# Fitting a nanobody to the toxin RelE

The nanobody in this run covers a largely helical face of RelE, an addiction module toxin from Bacillales. Aromatic side chains gather there, with several acidic residues nearby.

The target sequence is: MSKQKYESEFHPKFFDTLDDATDHMTEEEFSMFYELFEHERKILEKNPYNNSRECKYGILREKGFRTMTFHSKLPKNGTGDMRIIFEVNEETKIVFYFAVGKRINERPRPADDIYSKAENMLKESQWNNN

The starting nanobody, a 125-residue VHH, is: QVQLVESGGGSVQAGGSLRLSCAASGQTSSIKTVGWFRQAPGKEREGVAALLINYNFTYYADSVKGRFTVSLDNAKNTVYLQMNSLKPEDTALYYCAAADILAGKRLDPDKYKYWGQGTQVTVSA

Backbone model:
Amino acid sequence: MSKQKYESEFHPKFFDTLDDATDHMTEEEFSMFYELFEHERKILEKNPYNNSRECKYGILREKGFRTMTFHSKLPKNGTGDMRIIFEVNEETKIVFYFAVGKRINERPRPADDIYSKAENMLKESQWNNN
Amino acid sequence: QVQLVESGGGSVQAGGSLRLSCAASGQTSSIKTVGWFRQAPGKEREGVAALLINYNFTYYADSVKGRFTVSLDNAKNTVYLQMNSLKPEDTALYYCAAADILAGKRLDPDKYKYWGQGTQVTVSA
């Protein structure tokens, strides 16, 4: 029996978030990041549930977003520093990539943390829905 | 180690169409972004469109949205810029460019490593 692969769609600002997270990198650093990032995306598109979890809090939870953790570089140490925030449409078999970026575990949560950025992207969309 | 060659430029009346081609050769497997840029006399070079090759995701300058379309023919290592509803303001030397990275502004020429020599597009009223 063949397994159906999920298709990908990207929020209009998704690659802007990737730029923000990678703009400091040299070509060599980005090449390593790109391989790790693409590896995780391919895993997501085969099974978006296995290596991801539901977002825990706030508007991201309320809207049903998922998050996947990965490492931006080798060697891998501890918990991965990066997150892909996405949602899944099971009717269409689409993984919708919303944002990607670095997790900054500080209190209060800084504006540059990926969850802060993703929440702001959602708030902007709700405002424009008038 | 990437060579880019533009073609397809020419003269056309306003309202007409042209398709530009950007043929890539050399070590093209490292390329992640292809951009189209233009420079009119007396103006700075500006970004027109960009394609993120592995994501089939495109960016367009506001001035060309809905009129220009970027596409890729992977078998020929060629990126196209289809230009419809051309205006005299689109008159410029058009350049193809490529980058090994996704980072930064995609319509920012400073992010691109490889450049073609350009092809002229002239749109008469």
């Amino acid at each position: 029996m063949s397994k159906q692969k999920y298709e990908s769609e990207f929020h209009p600002k998704f690659f802007d978030t990737l730029d923000d997270a990678t703009d400091h990198m040299t070509e060599e650093e980005f090449s390593m990041f790109y391989e790790l990032f693409e590896h995780e995306r391919k895993i997501l598109e085969k099974n978006p549930y296995n290596n991801s979890r539901e977002c825990k809090y706030g508007i991201l939870r309320e809207k049903g977003f998922r998050t996947m953790t990965f490492h931006s570089k080798l060697p891998k140490n501890g918990t991965g520093d990066m997150r892909i925030i996405f949602e899944v449409n099971e009717e269409t078999k689409i993984v919708f990539y919303f944002a990607v970026g670095k997790r900054i575990n500080e209190r209060p949560r800084p504006a540059d943390d990926i969850y802060s950025k993703a929440e702001n992207m959602l708030k902007e969309s709700q405002w424009n829905n008038n | 180690q990437v060579q880019l060659v533009e073609s397809g430029g020419g003269s056309v009346q306003a309202g007409g169409s042209l398709r530009l081609s950007c043929a890539a050769s050399g070590q093209t497997s490292s390329i992640k972004t292809v951009g189209w840029f233009r420079q009119a006399p007396g103006k700075e070079r500006e970004g027109v469109a960009a394609l993120l090759i592995n994501y089939n995701f495109t960016y367009y300058a506001d001035s060309v949205k809905g009129r220009f379309t970027v596409s890729l023919d992977n078998a020929k290592n060629t990126v196209y810029l289809q230009m419809n509803s051309l205006k005299p303001e689109d008159t410029a030397l058009y350049y193809c460019a490529a980058a090994d990275i996704l980072a930064g502004k995609r319509l920012d020429p400073d992010k691109y490593k490889y450049w073609g020599q350009g092809t002229q597009v002239t749109v008469s009223a």

Residues are numbered sequentially along each chain, not by an antibody scheme. All structures are modelled, and every outcome comes from comparing predicted interfaces rather than from measurement. Each round makes one substitution in the working design, the best nanobody so far.

## Round 1: A103->P

What does proline do in the nanobody's CDR3 loop? It replaces A103, which has no steady contact with RelE.

The substitution is predicted to be harmful, and alanine stays. The variant cannot be placed on the target with confidence. Proline restricts the backbone and lacks an amide hydrogen, so it may distort the loop.

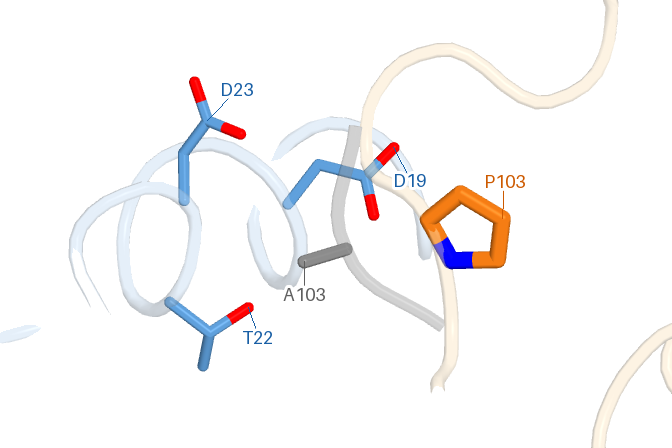
A103->P laid onto the earlier design's pose near target D19, T22 and D23, with the old side chain gray, the new one orange and target residues blue. Each close-up shows one of several predicted models, with close polar atoms joined by dashes; the text counts only contacts that most of the models share.

## Round 2: R106->F

Can a ring stand in for a charge? CDR3's R106 lies against RelE's F15, hydrogen-bonds to its backbone and forms a salt bridge with target D19.

Phenylalanine scores below the working design and is dropped. No reliable binding arrangement emerges. Its side chain can make neither polar interaction, which probably matters beside an acidic surface.

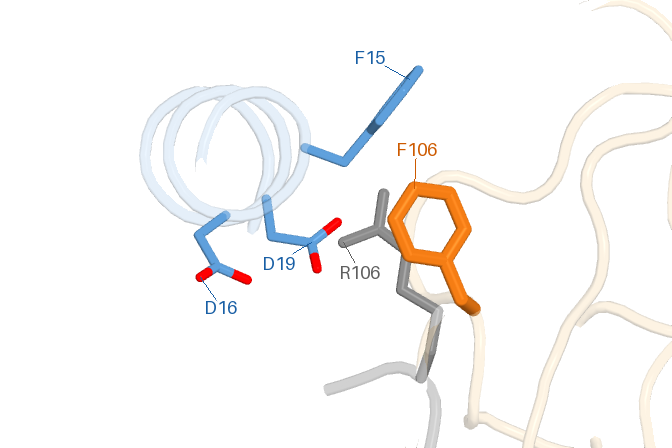
R106->F beside target F15, D16 and D19.

## Round 3: I101->R

How does arginine compare with isoleucine? I101, in CDR3, rests against the target's F30.

Predicted binding is stronger, and R101 enters the working design. It keeps the F30 contact and adds hydrogen bonds to the backbone of target T22 and M25. Arginine seems to do two jobs here: its carbon stem covers the ring while its tip donates hydrogen bonds.

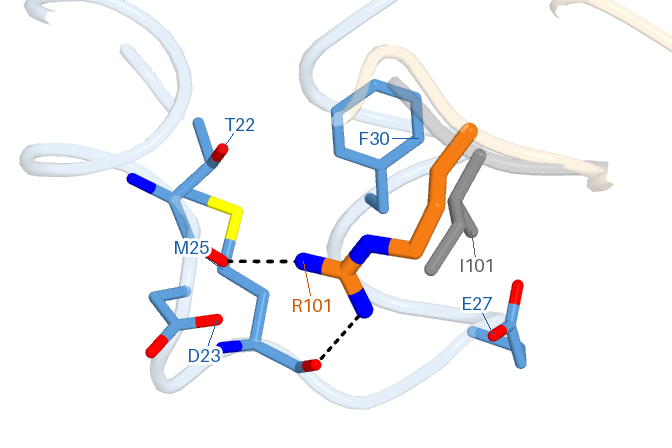
I101->R with target T22, D23, M25, E27 and F30.

## Round 4: Y55->L

What happens with leucine at position 55 in CDR2? The tyrosine there nestles among RelE's F10, F15 and Y34 and hydrogen-bonds to its E38.

The change is predicted to be harmful, so Y55 remains. Leucine touches target F10, F15 and R41 but loses Y34 and E38. Elsewhere, nanobody F57, L102 and K111 lose their contacts with target P12, F15 and D23, respectively. A smaller, branched side chain likely fills this aromatic pocket less well.

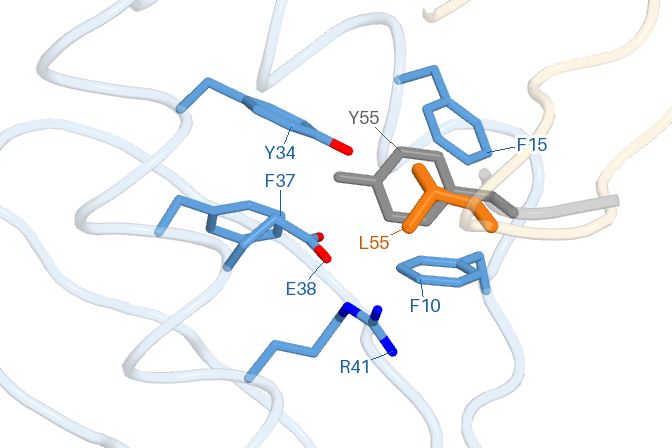
Y55->L among target F10, F15, Y34, F37, E38 and R41.

## Round 5: Y55->F

Does the tyrosine's hydroxyl matter? Phenylalanine removes just that group from Y55, the hydrogen-bond partner of target E38.

The swap is predicted to be harmless but brings no gain, and tyrosine is kept. The hydrogen bond goes, yet F55 contacts target F10, F15, Y34, F37, E38 and R41. The ring appears to supply most of this position's value.

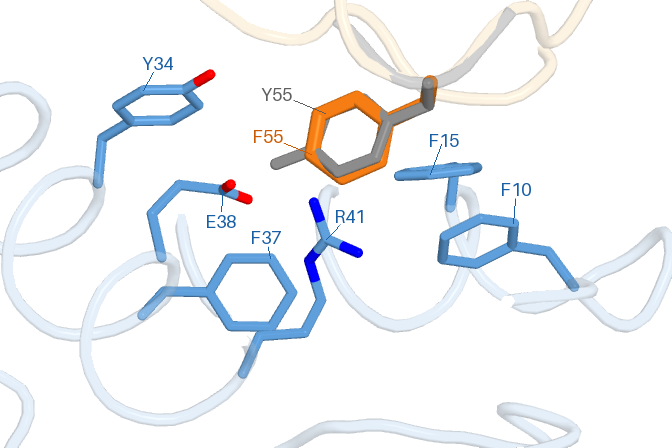
Y55->F with target F10, F15, Y34, F37, E38 and R41.

## Round 6: Y55->P

Will a different kind of ring serve? Proline replaces Y55, which meets three target aromatics and E38.

Predicted binding is far weaker, and the variant is discarded. Its position on RelE becomes uncertain. Proline's small ring closes onto its own backbone, so it probably leaves the pocket empty and may also strain CDR2.

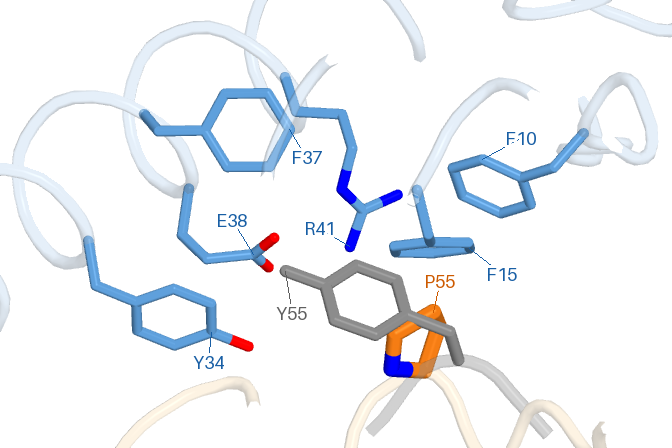
Y55->P near target F10, F15, Y34, F37, E38 and R41.

## Round 7: L52->A

What does trimming L52 do? This CDR2 leucine leans on the target's F15.

The variant scores about level with the working design, which keeps its leucine. A52 makes no lasting contact, but nanobody Y59 now meets F15, and nanobody K111 gains a salt bridge to target D19. These may offset the loss.

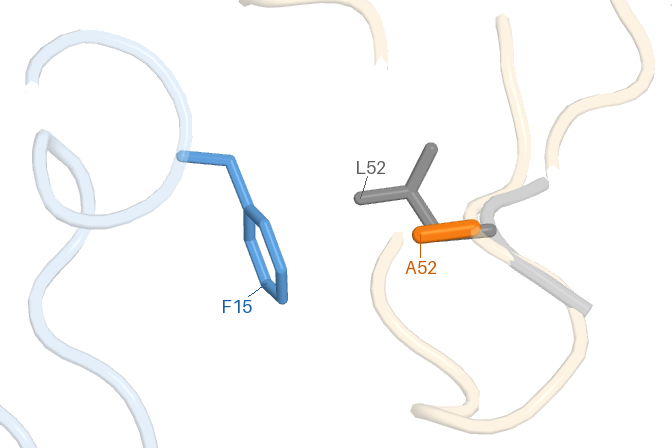
L52->A next to target F15.

## Round 8: R101->Y

How does tyrosine fare at 101? It replaces the arginine that contacts target F30 and bonds to the backbone of T22 and M25.

It scores far below the working design, so arginine stays. Y101 only grazes target E27. Nanobody L102 loses target F15 and L18, a cost apparently not covered as nanobody R106 gains a salt bridge to D19 and D100 moves away from E27. A stiff ring probably cannot follow arginine's path and displaces the loop.

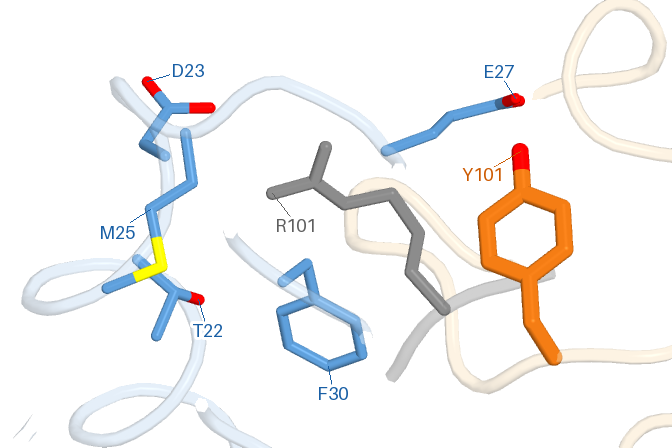
R101->Y with target T22, D23, M25, E27 and F30.

## Round 9: D100->N

What if a charge is removed and the shape kept? CDR3's D100 sits near RelE's E27, and both are negative.

Asparagine is predicted to be helpful and is carried forward. N100 makes only light contact with target E27 and F30, so the benefit likely comes from relieving repulsion.

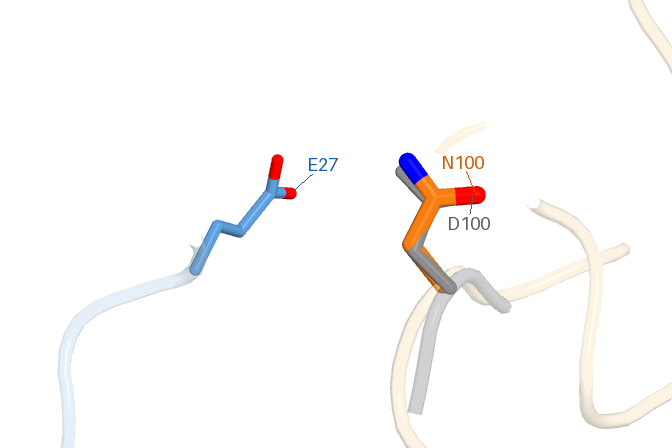
D100->N beside target E27.

## Round 10: D108->R

Does reversing a charge further along CDR3 make a difference? D108 has no consistent target partner.

Predicted binding is essentially unchanged, and D108 is retained. Arginine finds no partner either, presumably because the position is too far from RelE.

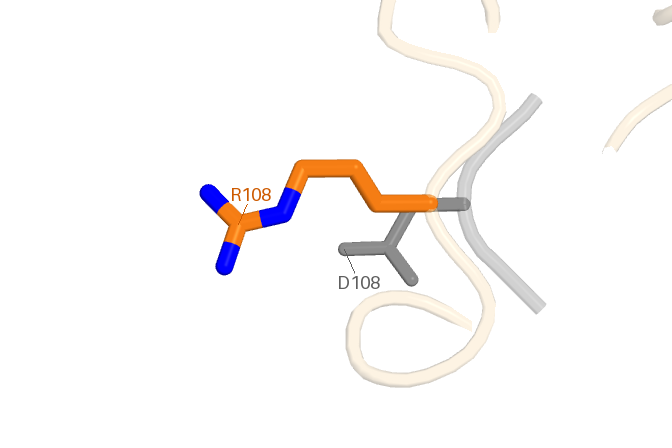
D108->R, with no target residue close enough to draw.

## Round 11: Y55->W

How does the pocket take a larger aromatic? In the current working design, Y55 contacts target F10, F15, Y34, E38 and R41, with a hydrogen bond to E38.

Tryptophan scores below tyrosine and is set aside. It reaches target F37 and hydrogen-bonds to Y34, but gives up E38, while nanobody K32 loses target F30. Since phenylalanine manages without the E38 bond, the likelier problem is extra bulk shifting the fit.

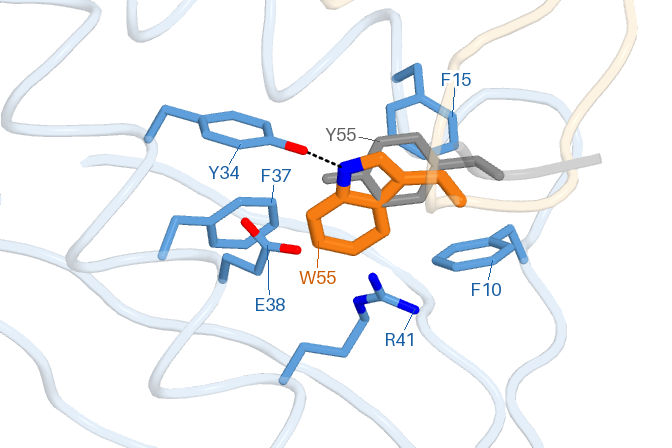
Y55->W among target F10, F15, Y34, F37, E38 and R41.

## Round 12: Y55->H

What about a smaller, polar aromatic? Histidine takes over from Y55, which spans the target pocket from F10 to R41.

This is predicted to be very harmful, and Y55 stays. H55 contacts only target F15 and hydrogen-bonds to Y34. Its ring is probably too small and polar for these neighbours.

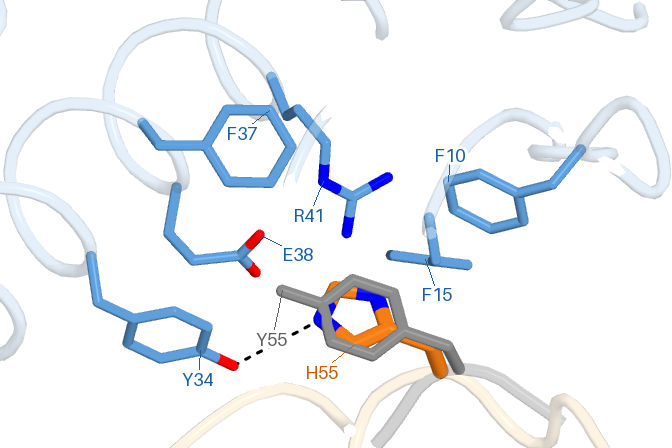
Y55->H with target F10, F15, Y34, F37, E38 and R41.

## Round 13: Y55->T

Can a hydroxyl work without a ring? Threonine replaces Y55, whose ring meets the target's aromatics and whose hydroxyl reaches E38.

Predicted binding is much weaker, leaving the working design as it is. T55 touches just target F10 and F15, and seems too short to reach the rest.

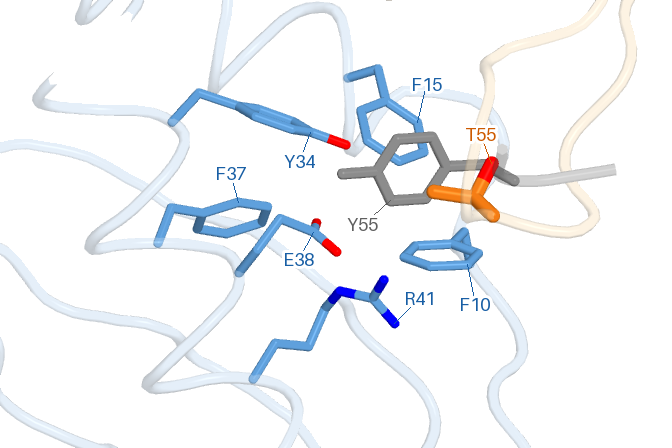
Y55->T near target F10, F15, Y34, F37, E38 and R41.

## Round 14: R101->I

With N100 in place, what does restoring isoleucine do? R101 still contacts target F30 and the backbone of T22 and M25.

The reversal scores below the working design and is not kept. Isoleucine holds F30 but loses both hydrogen bonds. Nanobody K32 also loses F30, although Y55 gains a hydrogen bond to target Y34. This supports the idea that arginine's backbone bonds set it apart.

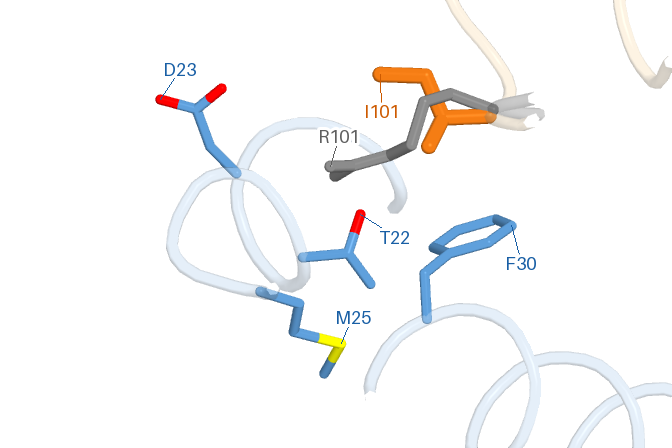
R101->I with target T22, D23, M25 and F30.

## Round 15: A103->V

How does valine behave at 103? The nanobody's alanine now just brushes target D19.

Predicted binding is stronger, and V103 is adopted. Valine also only brushes D19, so its own contacts do not explain the gain. Elsewhere, the backbone of nanobody K105 gains a hydrogen bond to target D16, and K111 a salt bridge to D19. Valine may favor a useful loop shape that proline cannot adopt.

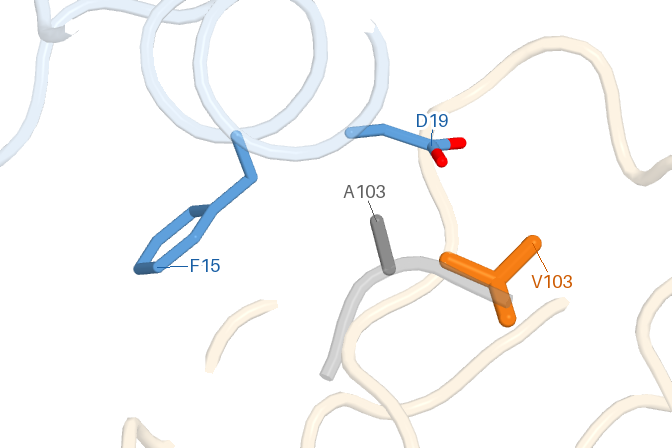
A103->V near target F15 and D19.

## The final design

The best design combines D100->N, I101->R and A103->V, all in CDR3. It scores far above the starting nanobody, and its interface is predicted with confidence.

Its sequence is: QVQLVESGGGSVQAGGSLRLSCAASGQTSSIKTVGWFRQAPGKEREGVAALLINYNFTYYADSVKGRFTVSLDNAKNTVYLQMNSLKPEDTALYYCAAANRLVGKRLDPDKYKYWGQGTQVTVSA

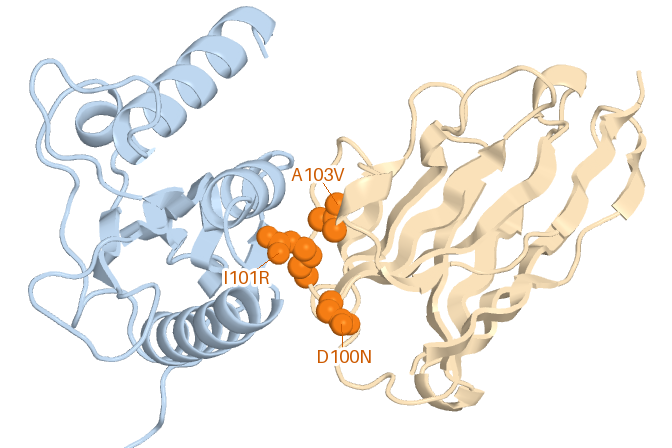
The final complex, with the target pale blue, the nanobody pale orange and the side chains that differ from the start as orange spheres.

## What RelE wants from a binder

The predictions favor tyrosine or phenylalanine at nanobody position 55, in the pocket around target F10, F15 and Y34. Nanobody F57 and L102 extend this hydrophobic contact, though neither was varied, while L52 looks dispensable.

They also favor arginine at 101, covering target F30 and bonding to the backbone of T22 and M25, with neutral asparagine at 100 and valine at 103. Positive side chains appear to suit the acidic rim: in the final model, nanobody R106 pairs with target D20, K111 with D19 and D23, and K113 with E27.

The models argue against a negative charge beside target E27, proline at nanobody 55 or 103, tyrosine at 101 and phenylalanine at 106. At 55, they disfavor every tested side chain that departs from a single six-membered aromatic ring.